# Tuning a minibinder against a TetR-type protein

The target is an HTH tetR-type domain-containing protein from Chryseobacterium: MARNVEFSEERAIDKAMEVFWTNGYTATSMRDLTDAMRINSSSLYNTIGDKHTLFIRCLEKYTEQRQQRFLELTQGQASALEQLKDLIKVVTLSIDQTPAACMAIKASFEMAERDPQIHSILKTDAEFSYNQVRGLLERAIAEGQLHNDLDMEATAHYIVNSFTGWYEMYILNKDKKQIQKMGDFLIKTLL

The starting design is a 64-residue minibinder with three helices: MSEEEREELFEEAYSAILRRLGKNNDLAVALLAYRMLRKAMDKGGENFPERAERIFEYLEELVR

Modelled complex:
């Protein structure tokens, strides 16, 4: 049955993603991958491809599934401003509980400058994040909750960049309260 | 229950849910959990732990 092959492949890709997340692309050997995936090298090459192809599959799965789930699960009736405040609060409150959320950020620093495929995937993921925040800002202005002289493009970039910076700060300081205070400050500056 | 006590109870429940969901917890799931718990807290604190447990069970099934 084709189902068993697909199920095993999806599970194997999840195991590979965990290895890449832990070790990074460069430090991960093919043996690390085949051991984690419980597949021999011949089967890996025949079903997926080389280490780079496997990493692309992992990164695409991670970013696409995150984006799709975000769209499906965040349909709400709250005002746009409330939705934006909730988003900012959740990023700060969950900063210590979403280590997989760093995978796109880590790949960006390690690989995106020199790898056009990785660059394209991560650029699309960044554009998704920007568009979600910008859309909330546009709606909040239209709903009369934010000032209409707000620079939406600059503000949306600032918010998304702040999320990235907070993950870095948390990695360095392990101070969740510091991150929560920065989130509260960001919300205050929008009002 | 004081406002401060309500916020402490909320944050404790929220952190516990995210911890129990483990690797299946991403930004979208975290946002949904936040909103559901806020609505549950708005209904009052006396049955909040039971409502929080039902929210966890729903989210666990959703991300399975």

The site centers on a hydrophobic patch formed by target residues F70, L73, L87, V90, V91 and L93, bordered by the polar E18, R69, D86 and Q97. The binder lays its second helix across the patch, while its first helix and the loop between them reach the edges.

All structures and binding changes here reflect a prediction model's assessment of each variant's interface, not measurements. Each mutant is made from, and compared with, the parent sequence, meaning the best design so far.

1. The first mutant combines Y14W, S15T and L62S. In helix 1, Y14 rests on target L93 and the backbone of S15 hydrogen-bonds to target Q97, while L62 in helix 3 touches target L73. The mutant is a poorer predicted binder. W14 spreads over target V90, L93 and S94, but T15 only grazes the target, S62 disengages, and the binder's L18 and R19 lose their contacts. The bulky indole may displace helix 1, though any of the three mutations could be responsible.

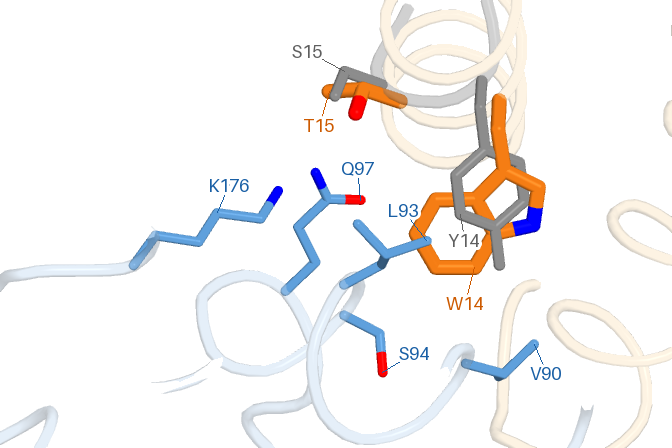
Y14W and S15T beside target V90, L93, S94 and Q97, with old side chains in gray, new ones in orange and target residues in blue. Here and below, any dashes link polar atoms that lie close in one sampled model; the discussion ignores those that don't recur across predictions.

2. V29Y and R35N alter helix 2, where V29 leans on target R69 and R35 forms a salt bridge with target D86. This pair underperforms badly in silico. The binder can no longer be placed reliably, so crowding at position 29 and the lost charge at 35 are only possible explanations.

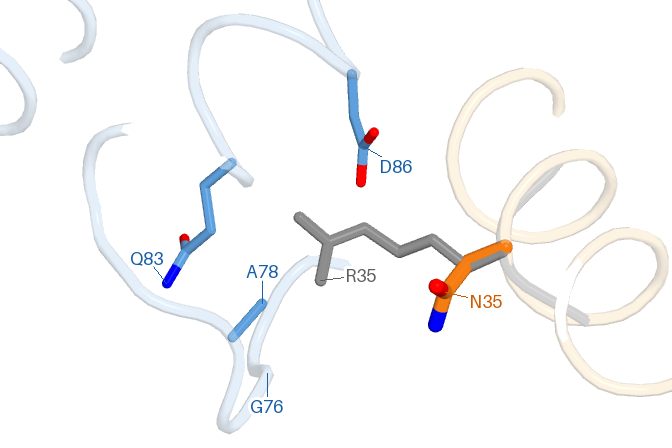
R35N overlaid on the parent's pose, near target Q83 and D86.

3. Next come L18I and R19E in helix 1. L18 lies against target S94 and Q97, and the backbone of R19 hydrogen-bonds to that same glutamine. Predicted binding falls. I18 keeps only Q97, and the hydrogen bonds to it from binder positions 15, 19 and 25 disappear, despite new contacts elsewhere. Either the β-branched isoleucine or the charge reversal may unsettle this edge.

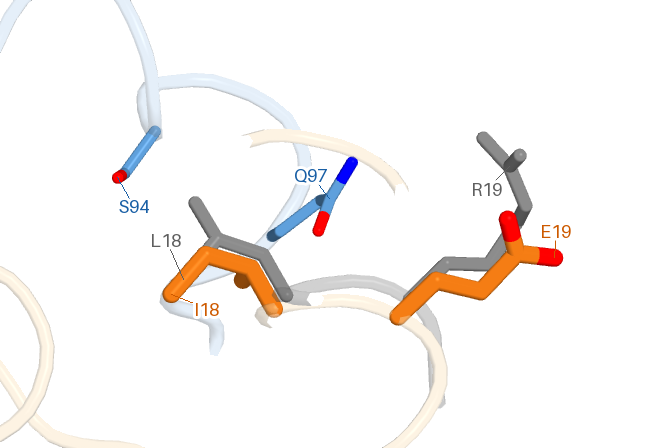
L18I and R19E beside target S94 and Q97.

4. This mutant carries N25M, L31K and V63F. Loop residue N25 hydrogen-bonds to the backbone of target Q97, L31 in helix 2 sits on target T74, D86 and V90, and V63 in helix 3 brushes target R69. It is a far poorer predicted binder, with no dependable docking arrangement. Burying a lysine's charge in the hydrophobic patch is a plausible cause, but it is not tested alone.

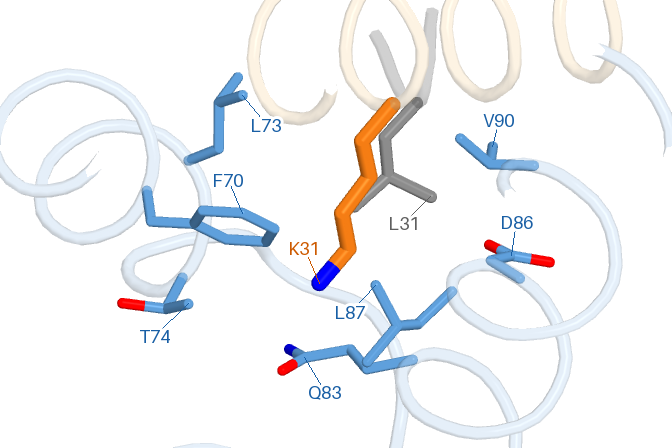
L31K among target F70, T74, D86, L87 and V90.

5. V29L adds one carbon to the helix 2 side chain that touches target R69. The mutant underperforms in silico. L29 finds no lasting contact, the binder's A28 leaves target L73, and S15 loses its bond to target Q97. Leucine probably fits this spot less well than the compact valine and shifts the binder a little.

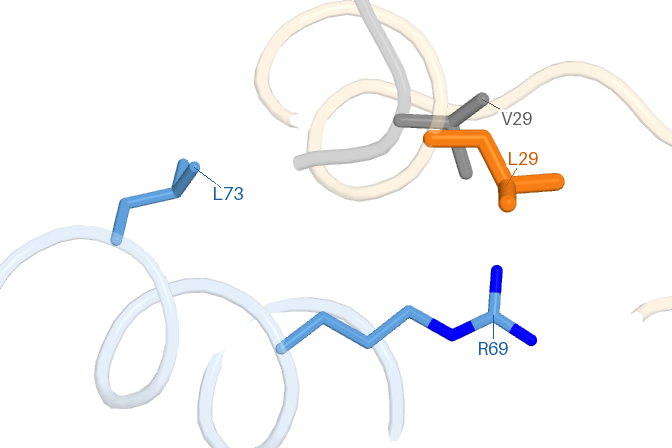
V29L beside target R69 and L73.

6. Here R19E joins L27F and A28S. The backbone of R19 bonds to target Q97. At the start of helix 2, L27 contacts target L87 and V91, and A28 nestles against target R69, F70 and L73. The result is a poorer predicted binder. F27 adds target V90, but S28 trades F70 and L73 for a hydrogen bond to target E72, and E19 hardly reaches Q97. A hydroxyl may be unwelcome on this greasy surface, although the other mutations are also suspects.

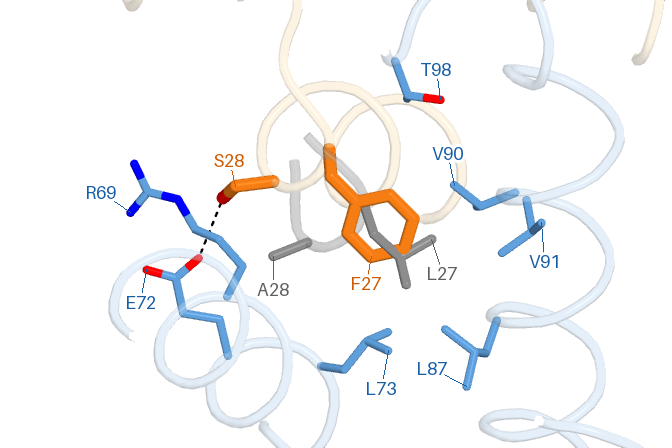
L27F and A28S with target R69, E72, L73, L87, V90 and V91.

7. Y14F removes the hydroxyl from the helix 1 ring that rests on target L93. In silico, it outperforms the parent sequence by a wide margin, and it is carried forward. F14 keeps L93 and adds target S94. That modest contact change hardly explains so large a gain, but the ring may settle more easily without a hydroxyl that must shed its water.

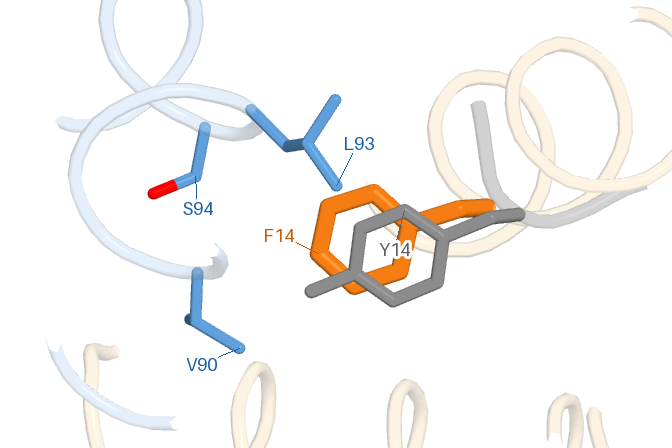
Y14F beside target V90, L93 and S94.

8. S15Y, D26Q and L27Y come together. S15 hydrogen-bonds to target Q97 and K176, loop residue D26 forms a salt bridge with target R69, and L27 touches target L87 and V91. Predicted binding drops sharply, and no trustworthy complex emerges. Removing a charge pair while introducing two large, polar-tipped rings probably asks too much of the interface.

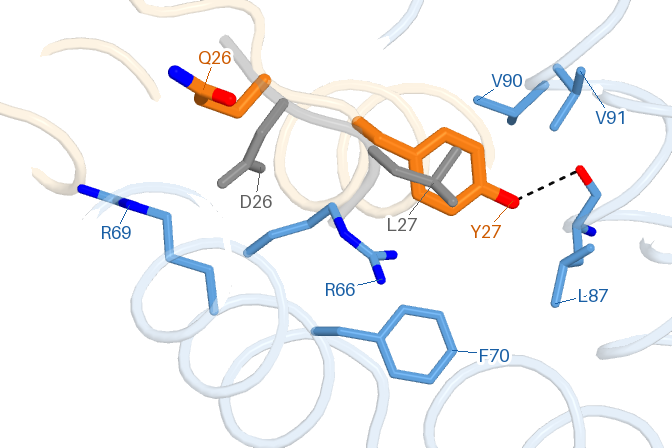
L27Y and D26Q near target R66, R69, F70, L87 and V91.

9. L32I and R35Y change two helix 2 residues: L32 skims target L73, and R35 pairs with target D86. This is a much poorer predicted binder. I32 contacts L73 and Y35 lies against D86, but the salt bridge is gone and the binder's L31 also loses D86. As in mutant 2, the missing positive charge is a likely but unisolated cause.

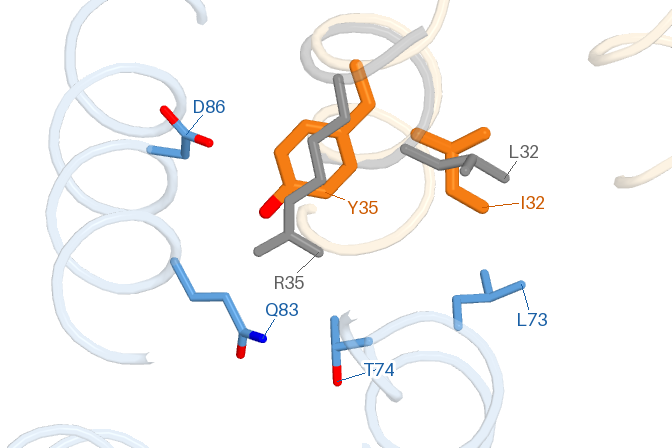
R35Y and L32I with target L73, T74, Q83 and D86.

10. E11V replaces a helix 1 glutamate that touches target L93, forms a salt bridge with target K177 and hydrogen-bonds to target Q180. The mutant underperforms in silico. Valine keeps only L93, although the binder's F14 gains target V90. The position seems to suit a longer side chain with a polar tip.

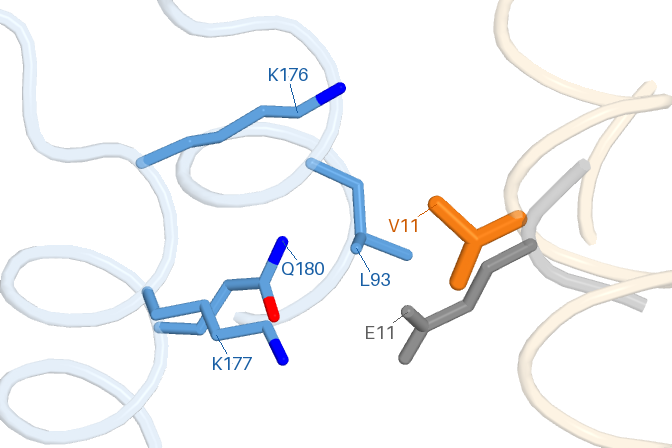
E11V near target L93, K176, K177 and Q180.

11. E11Q changes the same glutamate, alongside K23M and N25A in the loop. K23 lies on target E18 and W21, forming a salt bridge with the former, while N25 now only brushes target Q97 and T98. The mutant is a better predicted binder, so all three mutations enter the parent sequence. Q11 retains target L93, A25 has no stable partner, and M23 covers target M17, E18 and W21. The binder's L62 also picks up target L73. Two salt bridges are lost, so methionine's hydrophobic packing may compensate, though the credit cannot be divided.

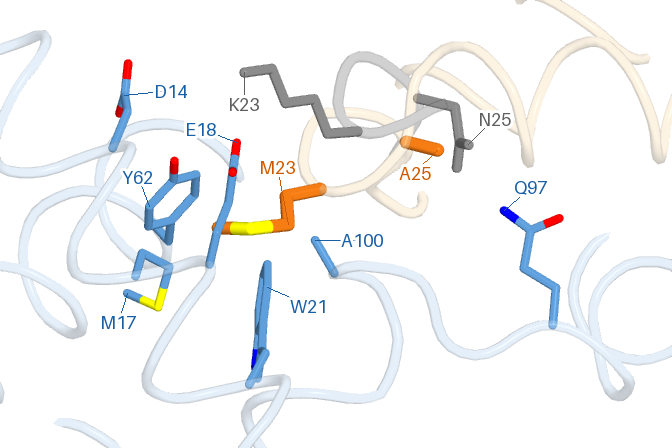
K23M and N25A with target M17, E18, W21 and Q97.

12. F14Y restores the tyrosine, together with G22A and L31T. F14 contacts target L93 and S94, loop residue G22 has no regular partner, and L31 sits on target T74, D86 and V90. The combination falls far behind in silico. Y14 loses S94, T31 keeps only V90, and A22 stays unengaged. Undoing Y14F probably hurts, and the small, polar threonine may leave the patch underfilled.

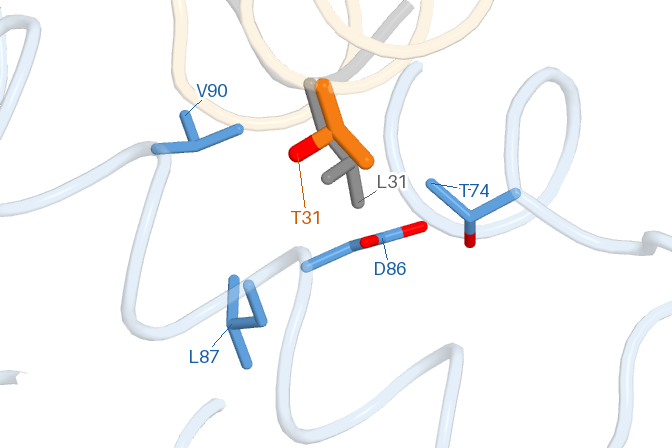
L31T among target T74, D86, L87 and V90.

13. This mutant has M23R, N24Q and L31I. M23 covers target M17, E18 and W21, its loop neighbor N24 hydrogen-bonds to target R69, and L31 meets target T74, D86 and V90. Predicted binding is about the same, and the parent sequence stays. R23 gives up M17 but forms a salt bridge with E18 and a hydrogen bond to target T22. Q24 preserves the bonds to R69, and I31 exchanges D86 for target L87. The mutations may each be neutral, or their effects may cancel.

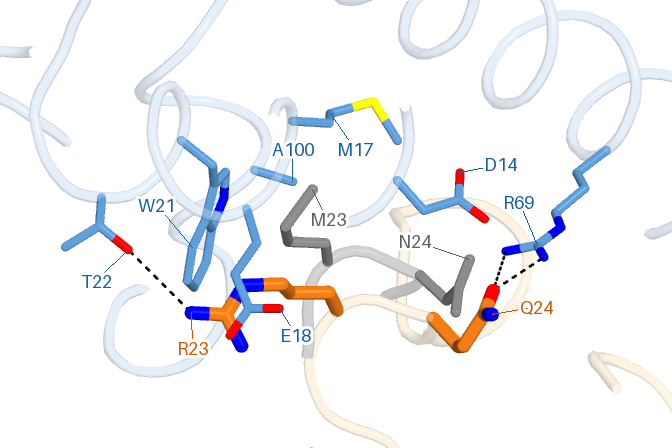
M23R and N24Q near target M17, E18, W21, T22 and R69.

14. Y34K replaces a helix 2 ring that spans target D86, K89, V90 and L93. The lysine version is a poorer predicted binder. K34 gains a salt bridge with D86 and keeps V90 and L93, but loses K89. Even with added contacts from nearby binder residues, a flexible charged chain seems a weak substitute for tyrosine's flat face.

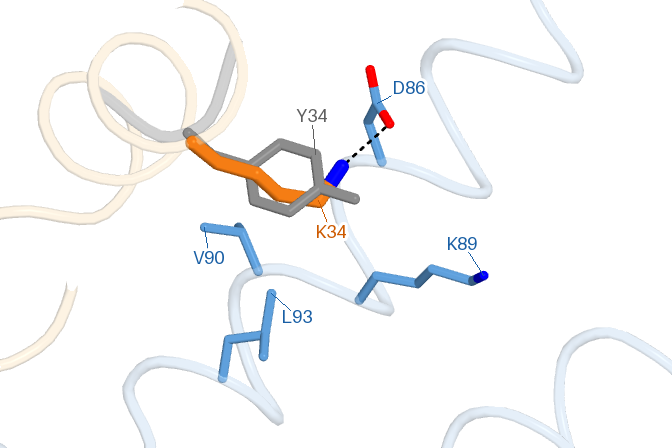
Y34K beside target D86, K89, V90 and L93.

15. R19Q removes the charge from the helix 1 residue whose backbone bonds to target Q97. The mutant performs comparably in silico and is not kept. The bond survives, as it needs no particular side chain. Positive charge looks dispensable here, though the R19E mutants suggest that a negative one may be costly.

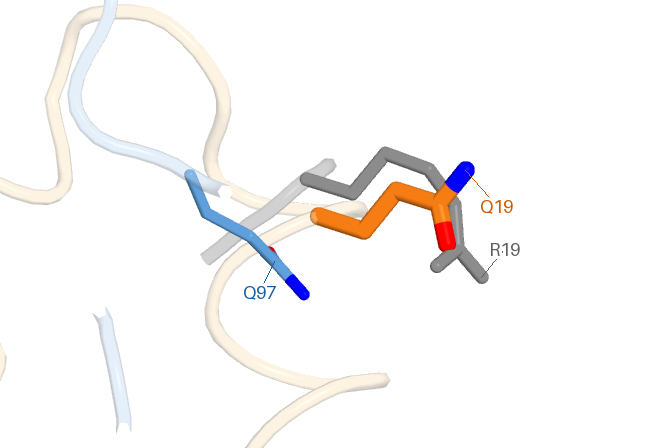
R19Q beside target Q97.

16. R35K offers target D86 a lysine in place of its salt-bridging arginine. Predicted binding is essentially unchanged, and the parent sequence keeps R35. K35 makes only glancing contact with D86, while the binder's M23 gains target P99. Set against the asparagine and tyrosine mutants, this suggests that nearby positive charge matters more than an exact salt bridge.

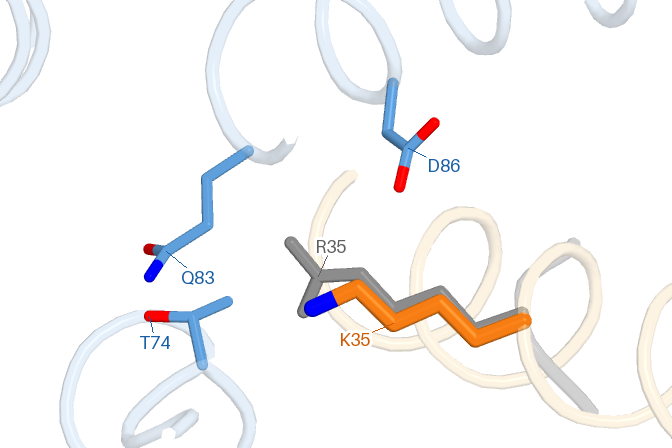
R35K near target T74, Q83 and D86.

17. L32V and Y34W shrink one helix 2 side chain and enlarge another. L32 touches target L73, and Y34 spans target D86, K89, V90 and L93. The pair underperforms in silico. V32 keeps L73, and W34 keeps everything except K89. Y34K loses that contact too, hinting that tyrosine fits particularly well, but the contacts offer only a partial explanation.

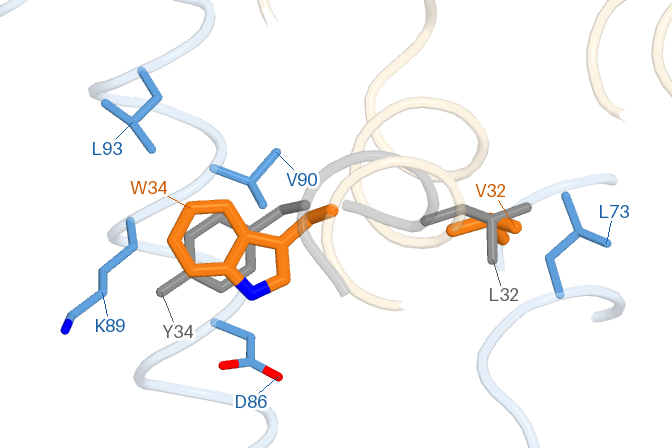
Y34W and L32V with target L73, D86, K89, V90 and L93.

18. A28G and L31I sit a turn apart on helix 2. A28 touches target R69 and F70, and L31 rests on target T74, D86 and V90. This mutant outperforms the parent sequence in silico and replaces it. G28 only skims the surface, while I31 contacts target F70, T74, L87 and V90. The binder's D26 now packs against target R69, L27 reaches target F70, and R35 hydrogen-bonds to the backbone of target T74. Removing a methyl group may let the helix settle closer. L31I brings no net gain in mutant 13, so the two mutations may cooperate, but neither is tested alone.

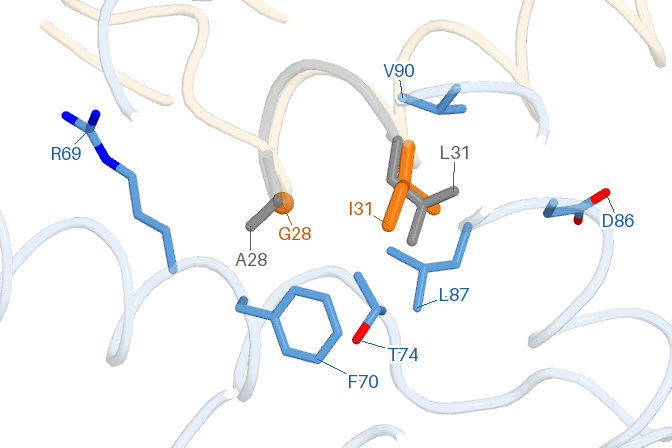
L31I and A28G among target R69, F70, T74, L87 and V90.

The best design overall is mutant 18, a far better predicted binder than the start, with a confidently modelled interface. It carries E11Q, Y14F, K23M, N25A, A28G and L31I: MSEEEREELFQEAFSAILRRLGMNADLGVAILAYRMLRKAMDKGGENFPERAERIFEYLEELVR

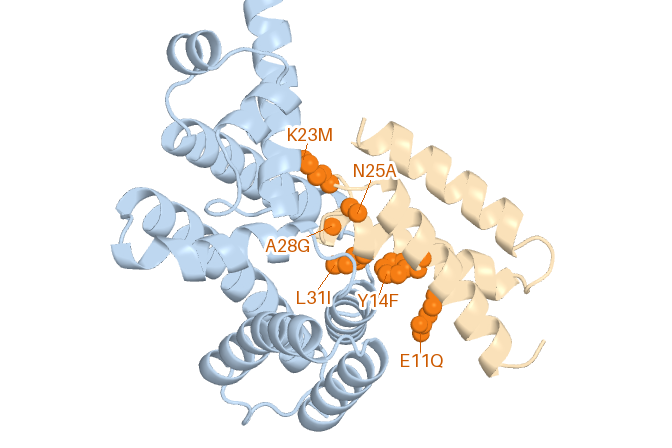
The final complex, with the target in pale blue, the binder in pale orange and side chains that differ from the start as orange spheres.

For this target, the predictions favor a closely fitted hydrophobic center. The binder's L27 and I31 together cover target F70, L87 and V90, with a tiny residue at 28 and a compact valine at 29. Tyrosine at 34 spans target D86, K89, V90 and L93. Phenylalanine at 14, against target L93 and S94, is the only gain traced to a single mutation.

Around that center, the predictions favor a positive residue at 35 near target D86, a long polar one at 11 near target Q180, and a long side chain such as methionine at 23 over target W21. The binder's N24 and D26 hold target R69, while L18 and the backbone of position 19 hold target Q97.

The predictions disfavor larger residues at 29, valine at 11 and lysine at 34. Less certainly, because the evidence comes from combined mutations, they also argue against polar side chains at 28 or 31, aromatic rings at 27, tryptophan at 14 or 34, glutamate at 19 and an uncharged residue at 35.